Client: The target is a helix-turn-helix protein from Dermacoccaceae.

Target sequence: MKTSKAAAPSESAVARLIGESRLMVLVAAQQPRTTSELADACFMSAPSASRHAAVLREAGLISSTRCGQTVVHAMTQLGALLLCGMNGC

Starting minibinder: SPPEELEELVESFIRFLARIARERAEQGREFDEEEIEYFFQLFERVIEKNPELAEEFKKEDGRDKIYEAFKEFIKARAAQ

A model of the two together, with the target as the first chain:
């Protein structure tokens, strides 16, 4: 049984706000990653990771920058603040 | 932090709120109190970068007044 002591209240709230899969992708974006690297880190397909990244980008939680022929995703300051609430920062 | 960094952070917060509010409107769901509180905690962290705004939270009833205004703001966004 999960409790607020075992799972921080902010973690439950973040997952309720953006969804579990998007939260996984956001966490993975704490290090700059390509779409396929996000997919690998989150154990999901590249199309799924791409869709979640697009929503996170629209929401301002990650930024996506073209580096040559690839796109690299990285968490924004707002994304970091959101995750900081989960860790009790 | 430079004023430009704060402005970008505020813009990002507004985009985040608007994106989630749009999803909730599409679902026909209102934000519950726990979700509003979490948005407010995030908002507080965003404005901590501005000492003048941070001081408004310390005034008598300041946090409560800002929180009530914030709740109305979120509800208005969700009704769109």
């Amino acid at each position: 049984m999960k409790t607020s002591k075992a799972a921080a209240p902010s973690e439950s709230a973040v997952a309720r706000l953006i969804g579990e899969s998007r939260l996984m992708v956001l966490v993975a974006a704490q290090q700059p990653r390509t779409t396929s690297e996000l997919a690998d880190a989150c154990f999901m397909s590249a199309p799924s990771a791409s869709r979640h990244a697009a929503v996170l980008r629209e929401a301002g939680l990650i930024s996506s920058t073209r580096c040559g022929q690839t796109v690299v995703h990285a968490m924004t300051q707002l994304g970091a603040l959101l995750l900081c609430g989960m860790n009790g920062c | 932090s430079p004023p430009e960094e704060l402005e970008e952070l505020v813009e990002s917060f507004i985009r985040f709120l608007a994106r989630i509010a749009r999803e909730r409107a599409e679902q026909g769901r209102e934000f519950d109190e726990e979700e509003i509180e979490y948005f407010f905690q995030l908002f507080e962290r965003v404005i901590e970068k501005n000492p003048e705004l941070a001081e408004e939270f310390k005034k008598e009833d300041g946090r409560d007044k800002i929180y009530e205004a914030f709740k109305e703001f979120i509800k208005a966004r969700a009704a769109q």

Consultant: All structures and outcomes here come from a structural model, so they are plausible predictions that no measurement has verified.

Client: What happens with E5L, R19Q and Y38A in the binder?

Consultant: Glu5 grazes target Gln77, Arg19 pairs with target Glu58 but lies near the target's like-charged Arg22, and Tyr38 covers target Ala13, Val14, Leu17 and Leu82. Predicted binding is greatly improved, making this variant the working design. The pose shifts: Leu5 meets target Gln77 and Leu81, Gln19 meets Val55 and Glu58, and Ala38 meets Ser10 and Ala13. Binder Ser12 gains a hydrogen bond to the target's Ala59 backbone. Added hydrophobic contact, less repulsion and less bulk may all contribute.

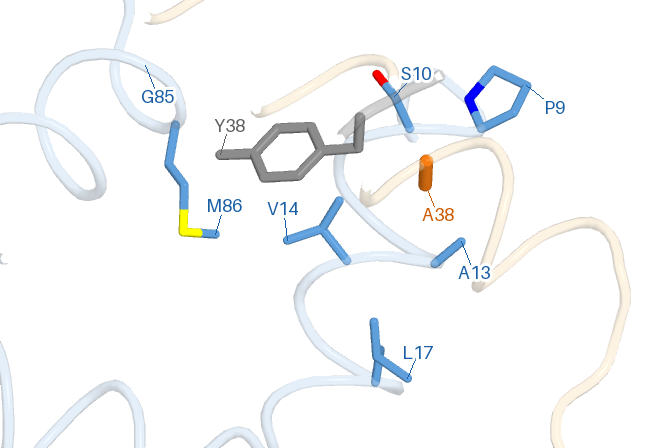
Y38A near target Ser10, Ala13, Val14 and Leu17, with the old side chain gray, the new one orange and target residues blue. In every panel, a dashed line is a polar contact in that particular model; a bond that most other predictions lack is treated as absent in the text.

Client: What about Q19S with A54R?

Consultant: Gln19 rests against target Val55 and Glu58, while Ala54 has no stable target contact. The pair is predicted to be tolerated, with no real gain, so the working design stands. Ser19 hydrogen-bonds to target Glu58, and binder Arg22 forms a salt bridge with it, perhaps offsetting the lost packing. Arg54 stays out of contact.

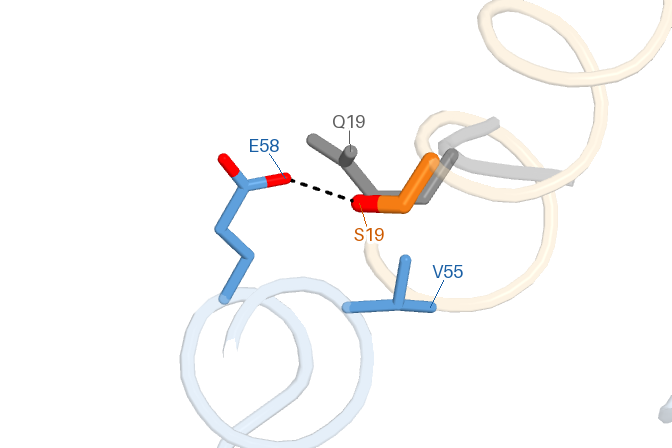
Q19S beside target Val55 and Glu58.

Client: And L5I with I20M?

Consultant: Leu5 lies against target Gln77 and Leu81, and Ile20 against target Leu17. These swaps are predicted to be very damaging, leaving no reliable pose. Both stay hydrophobic, so shape may matter: isoleucine branches closer to the backbone than leucine, and methionine is longer and more flexible.

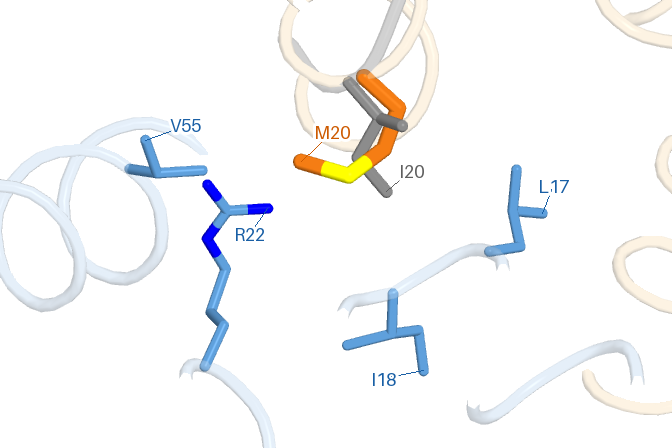
I20M with target Leu17, Ile18, Arg22 and Val55.

Client: How do V10L, E26A and K59A fare?

Consultant: None of the original residues touches the target consistently. The variant is a poorer predicted binder. The replacements make no lasting contact either, so the interface offers no explanation.

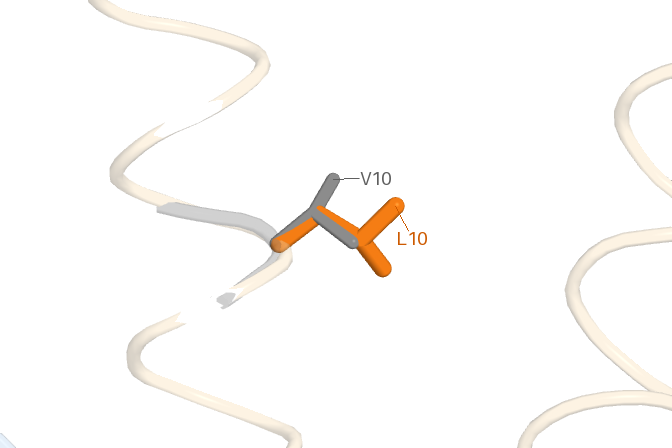
V10L, with no target residue near enough to draw.

Client: Suppose we make F16Q, Q19R and E34Y.

Consultant: Phe16 fills a largely hydrophobic patch including target Ile18, Val55, Leu56, Ala59, Leu61 and Leu82. Gln19 contacts target Val55 and Glu58, and Glu34 pairs with target Arg16. The set is expected to reduce affinity sharply, and no dependable pose emerges. Putting a polar amide in that patch while removing a salt bridge is a plausible cause.

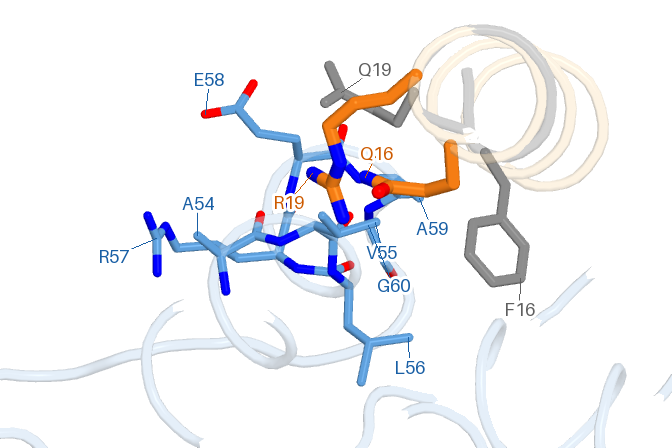
F16Q and Q19R laid onto the earlier design's pose, near target Val55, Glu58 and Ala59.

Client: What do Q41F and L53F do?

Consultant: Gln41 only brushes target Ser10, and Leu53 target Leu81. Predicted binding is much reduced. Neither phenylalanine finds a steady partner, and contacts from binder Glu8 to target Leu78 and binder Glu35 to target Leu17 disappear. The rings may disturb the fit from its edges.

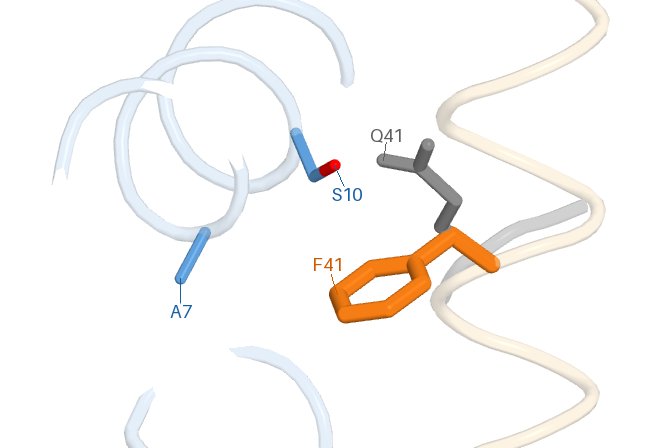
Q41F near target Ala7 and Ser10.

Client: How about R24K, Q41D and K49L?

Consultant: Arg24 hydrogen-bonds to the backbone of target Arg16, Gln41 skims target Ser10, and Lys49 touches target Gly88. Together the swaps are expected to hurt badly. Lys24 loses the hydrogen bond, Asp41 remains marginal, and Leu49 contacts target Cys84. Lysine keeps the charge but may lack the reach and geometry of arginine's guanidinium group.

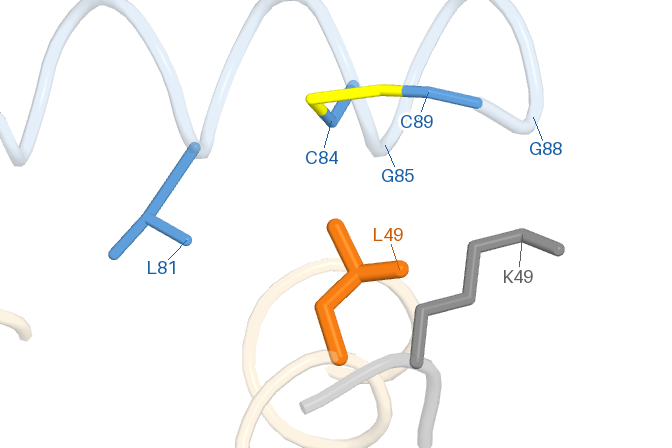
K49L near target Leu81, Cys84 and Gly88.

Client: Take R15W, A38W, L42I and K49M.

Consultant: Arg15 lightly touches target Glu58 and Ala59, and Ala38 sits against target Ser10 and Ala13. Leu42 nestles among target Val14, Leu82, Gly85 and Met86, while Lys49 meets target Gly88. This is a far poorer predicted binder, with no trustworthy placement. Tryptophan may crowd the space alanine occupies, though any of the swaps could be responsible.

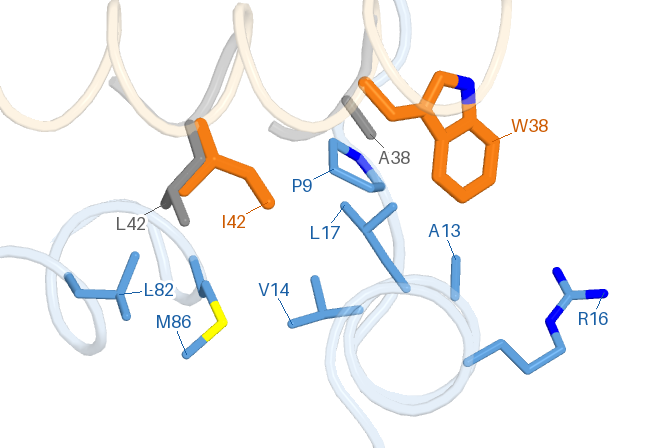
L42I and A38W near target Ala13, Val14, Leu17, Leu82 and Met86.

Client: What comes of E23Q, R24Q and F39W?

Consultant: Glu23 forms a salt bridge with target Arg22, Arg24 bonds to the target's Arg16 backbone, and Phe39 leans on target Leu17. The combination is predicted to be highly damaging, and the pose becomes uncertain. Neutral glutamine cannot keep the salt bridge and may be too short for the backbone bond, while tryptophan needs extra room.

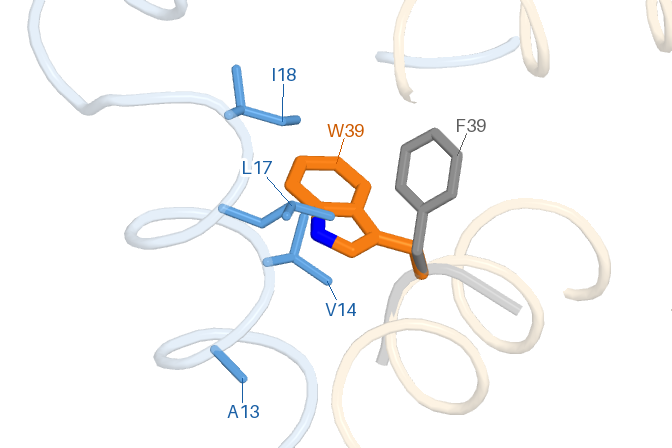
F39W laid onto the earlier design's pose, near target Val14, Leu17 and Ile18.

Client: And F16R, R45K, V46I and L53Y?

Consultant: Phe16 occupies the patch around target Ile18 and Leu61, and Val46 contacts target Leu81. Arg45 and Leu53 just reach target Gly85 and Leu81, respectively. Predicted binding is greatly reduced, with no convincing complex. Burying a charge among hydrophobic residues, close to target Arg22, is a likely problem.

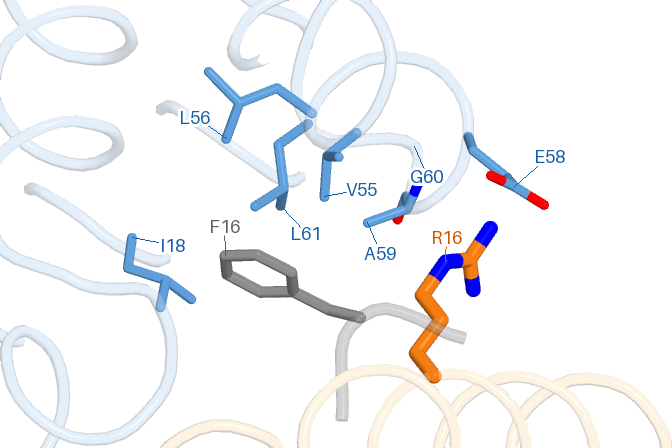
F16R near target Ile18, Val55, Ala59 and Leu61.

Client: Consider L5K, F31M, E35R and L42F.

Consultant: Leu5 contacts target Gln77 and Leu81, and Phe31 target Leu17. Glu35 pairs with target Arg16, and Leu42 sits by target Leu82 and Met86. These swaps are expected to reduce affinity severely, and the binder has no reliable position. Arg35 would face another positive charge, and the other changes may spoil hydrophobic packing.

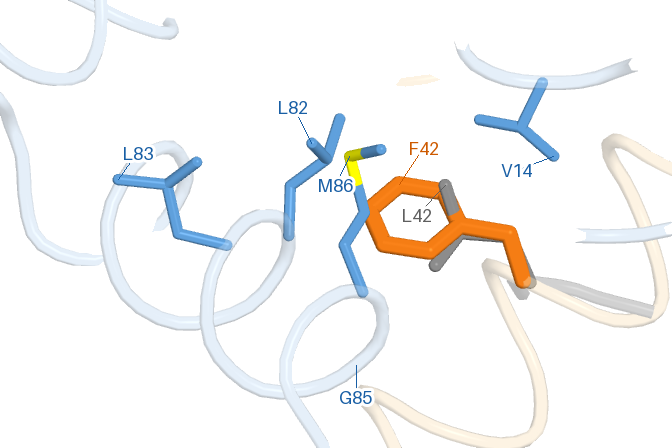
L42F laid onto the earlier design's pose, near target Val14, Leu82 and Met86.

Client: What about V46T with I74F?

Consultant: Val46 touches target Leu81, while Ile74 has no lasting target contact. The pair is predicted to be advantageous and joins the working design. Thr46, shaped much like valine, keeps the contact, and Phe74 stays off the target. Binder Asn50 and Leu53 now settle against target Leu81, and binder Glu48 reaches target Ala6, although contacts with target Leu17 and Ala13 thin out. A small repacking may explain the gain, but neither swap is isolated.

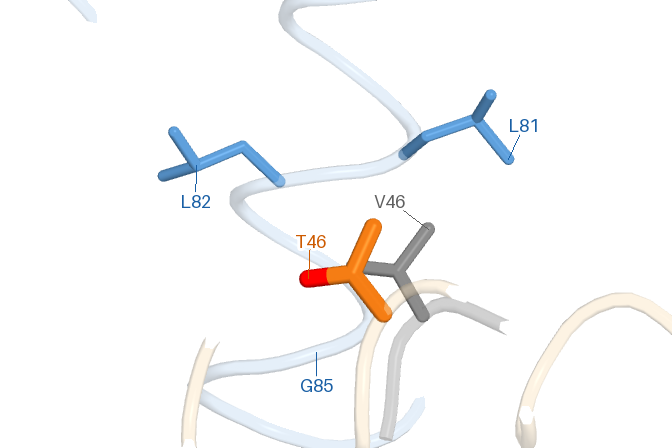
V46T beside target Leu81, Leu82 and Gly85.

Client: How do F16Y, I20A, E23D and E34K turn out?

Consultant: Phe16 sits in the patch by target Ile18, and Ile20 touches target Leu17. Glu23 and Glu34 pair with target Arg22 and Arg16, respectively. The variant is a much poorer predicted binder, without a credible pose. Possible costs include a buried hydroxyl, lost packing, a shortened acid and a lysine facing target Arg16.

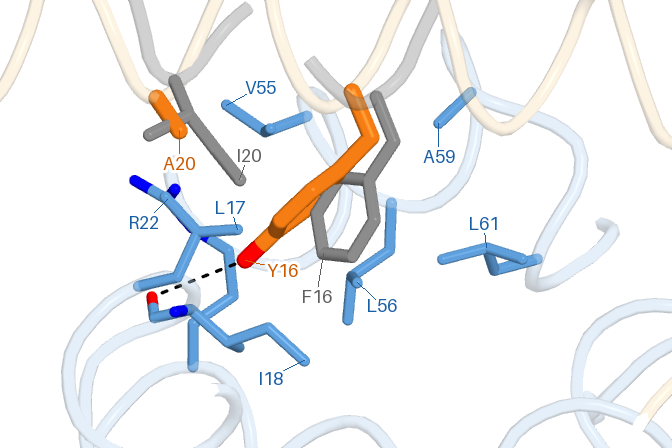
F16Y and I20A near target Leu17, Ile18, Val55 and Leu61.

Client: And L5S, R24W, R45S and N50V?

Consultant: Leu5 and Asn50 both contact target Leu81. Arg24 and Arg45 hydrogen-bond to the target backbone, at Arg16 and Gly85 respectively. The swaps are expected to hurt greatly, and the model cannot place the binder with confidence. Both backbone bonds probably go, along with leucine's hydrophobic surface.

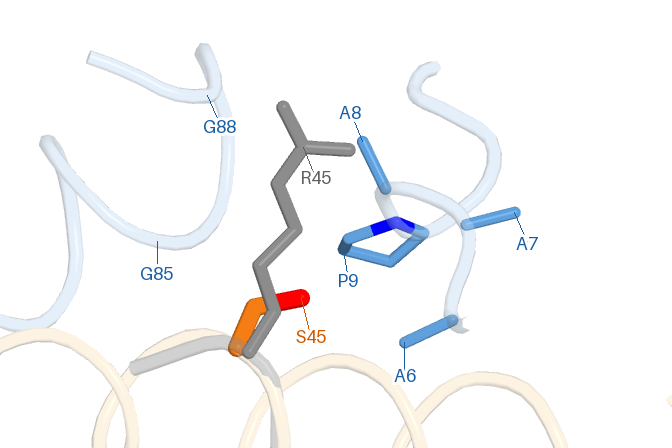
R45S near target Ala8, Pro9 and Gly85.

Client: What happens with F16L, Q19S, E56Q and E72K?

Consultant: Phe16 spans the patch from target Ile18 to Leu82, and Gln19 contacts target Val55 and Glu58. Glu56 and Glu72 have no steady target partners. This set is expected to enhance affinity and is carried into the working design. Leu16 keeps target Ile18, Ala59 and Leu61, Ser19 only grazes its neighbours, and Gln56 and Lys72 stay clear. The patch apparently accepts a smaller nonpolar residue, but the reduced contact does not explain the gain. Q19S made no evident difference alongside A54R, and the distant charge changes could also contribute.

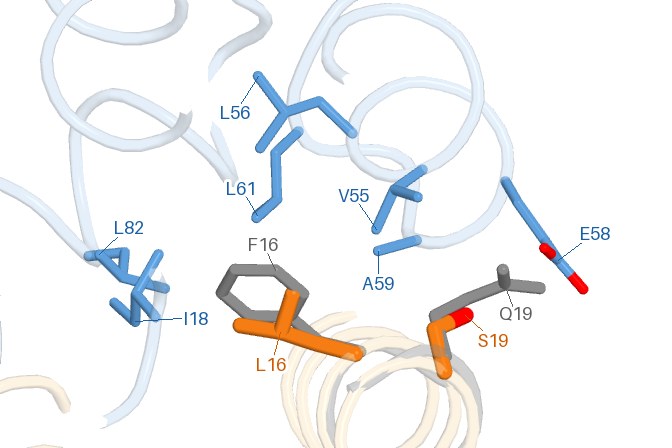
F16L and Q19S near target Ile18, Val55, Glu58, Ala59 and Leu61.

Client: What do E8R, I14A and R29E do?

Consultant: Glu8 lies against target Leu78, while Ile14 and Arg29 make no stable target contact. Predicted binding is strongly reduced. Arg8 still touches target Leu78 and the others remain apart, so contacts say little. Losing isoleucine might loosen the binder's own fold.

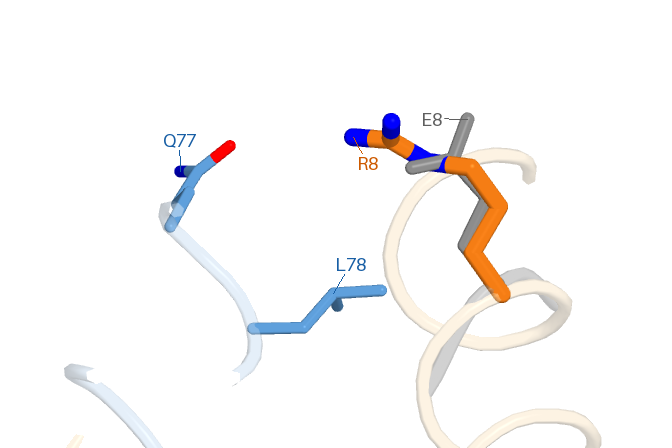
E8R beside target Gln77 and Leu78.

Client: How about E8D, R24E and E48S?

Consultant: Glu8 contacts target Leu78, Arg24 bonds to the target's Arg16 backbone, and Glu48 brushes target Ser4 and Ala6. The variant is predicted to be damaging. Asp8 keeps its contact, and Ser48 still skims target Ala6. Glu24 gives up the backbone bond and pairs with target Arg22, which binder Glu23 releases. The new salt bridge thus seems only to replace an existing one.

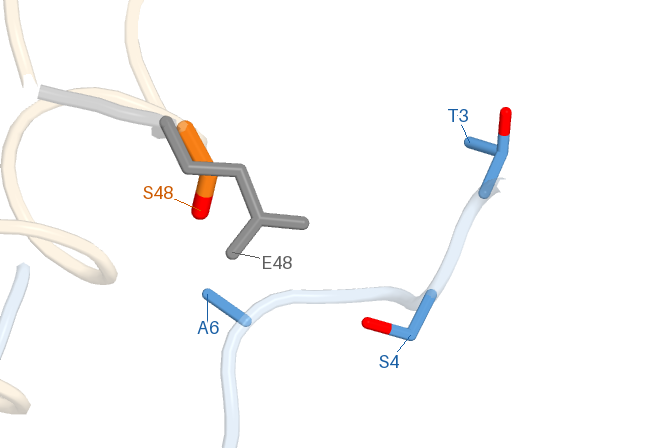
E48S near target Thr3, Ser4 and Ala6.

Client: Suppose we make S12V, E34Q, A38F and L42V.

Consultant: Ser12 hydrogen-bonds to the target's Ala59 backbone, Glu34 pairs with target Arg16, and Ala38 touches target Ala13. Leu42 contacts target Pro9, Leu82, Gly85 and Met86. The result is a far poorer predicted binder. Val12 trades its hydrogen bond for packing around target Leu61, Phe38 meets target Ala13 and Arg16, and Val42 shifts to target Ala13 and Val14. Gln34 disengages, and binder Asp32 also loses its bridge to target Arg16. The new packing apparently cannot repay those losses.

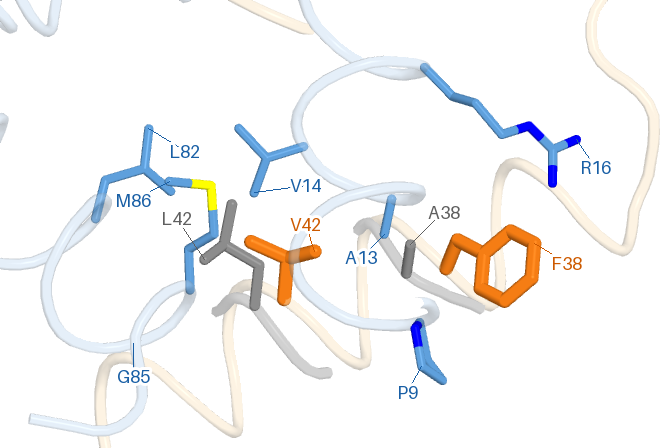
L42V and A38F near target Ala13, Val14, Arg16, Leu82 and Met86.

Client: And E8R, V10L and K59A?

Consultant: Only Glu8 steadily touches the target, at Leu78. The swaps are expected to hurt. Arg8 retains that contact and the others gain none, while binder Leu5 loses target Gln77. V10L and K59A also appeared together in an earlier unfavorable variant, but the cause remains unclear.

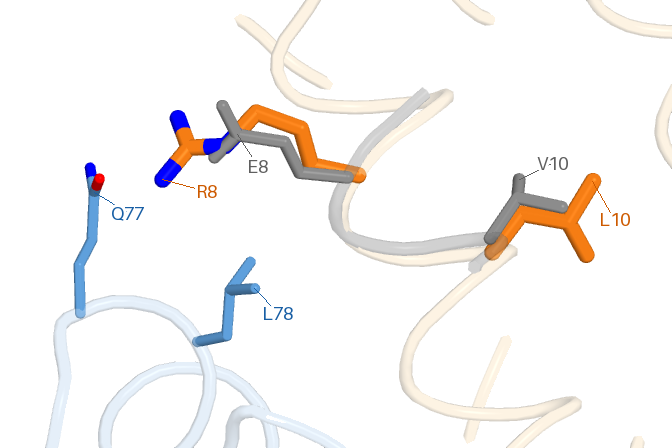
E8R and V10L, with target Gln77 and Leu78.

Client: Which design is best overall?

Consultant: The working design carrying E5L, F16L, Q19S, Y38A, V46T, E56Q, E72K and I74F. It is a far better predicted binder than the start, and its modelled interface is confident.

Final sequence: SPPELLEELVESFIRLLASIARERAEQGREFDEEEIEAFFQLFERTIEKNPELAEQFKKEDGRDKIYEAFKKFFKARAAQ

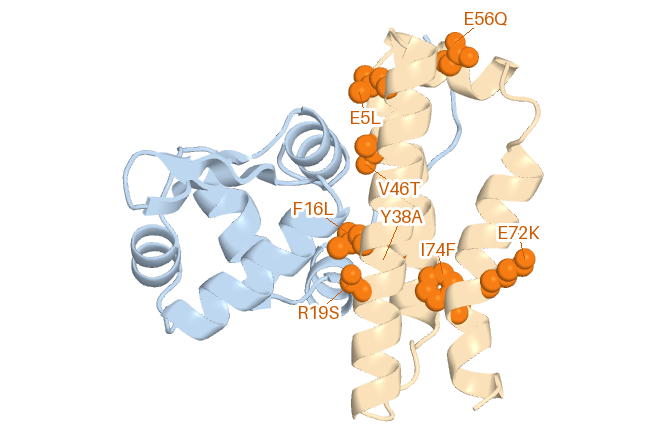
The final complex, with the target pale blue, the binder pale orange and side chains that differ from the start as orange spheres.

Client: What does this target want from a binder?

Consultant: The predictions favor well-fitted hydrophobic side chains on the binder's first two helices. Leu5, Leu9 and Phe13 cover target Leu78, Leu81 and Leu82. Leucine or phenylalanine at 16 suits the patch around target Ile18 and Leu61. Ile20, Phe31 and Phe39 surround target Leu17, and Leu42 fits by target Leu82 and Met86. Position 38 appears best kept small, 19 uncharged, and 46 valine-sized.

Around that core, they favor acids at binder positions 32, 34 and 35 for target Arg16, and Glu23 for target Arg22. Binder Ser12, Arg15 and Arg24 supply hydrogen bonds to the target's backbone.

They disfavor polar or charged groups at 16, bulky rings at 38, positive charges facing target Arg16, and replacing Leu5, Arg24 or Leu42. Since every variant combines swaps, each preference for a single position remains an inference.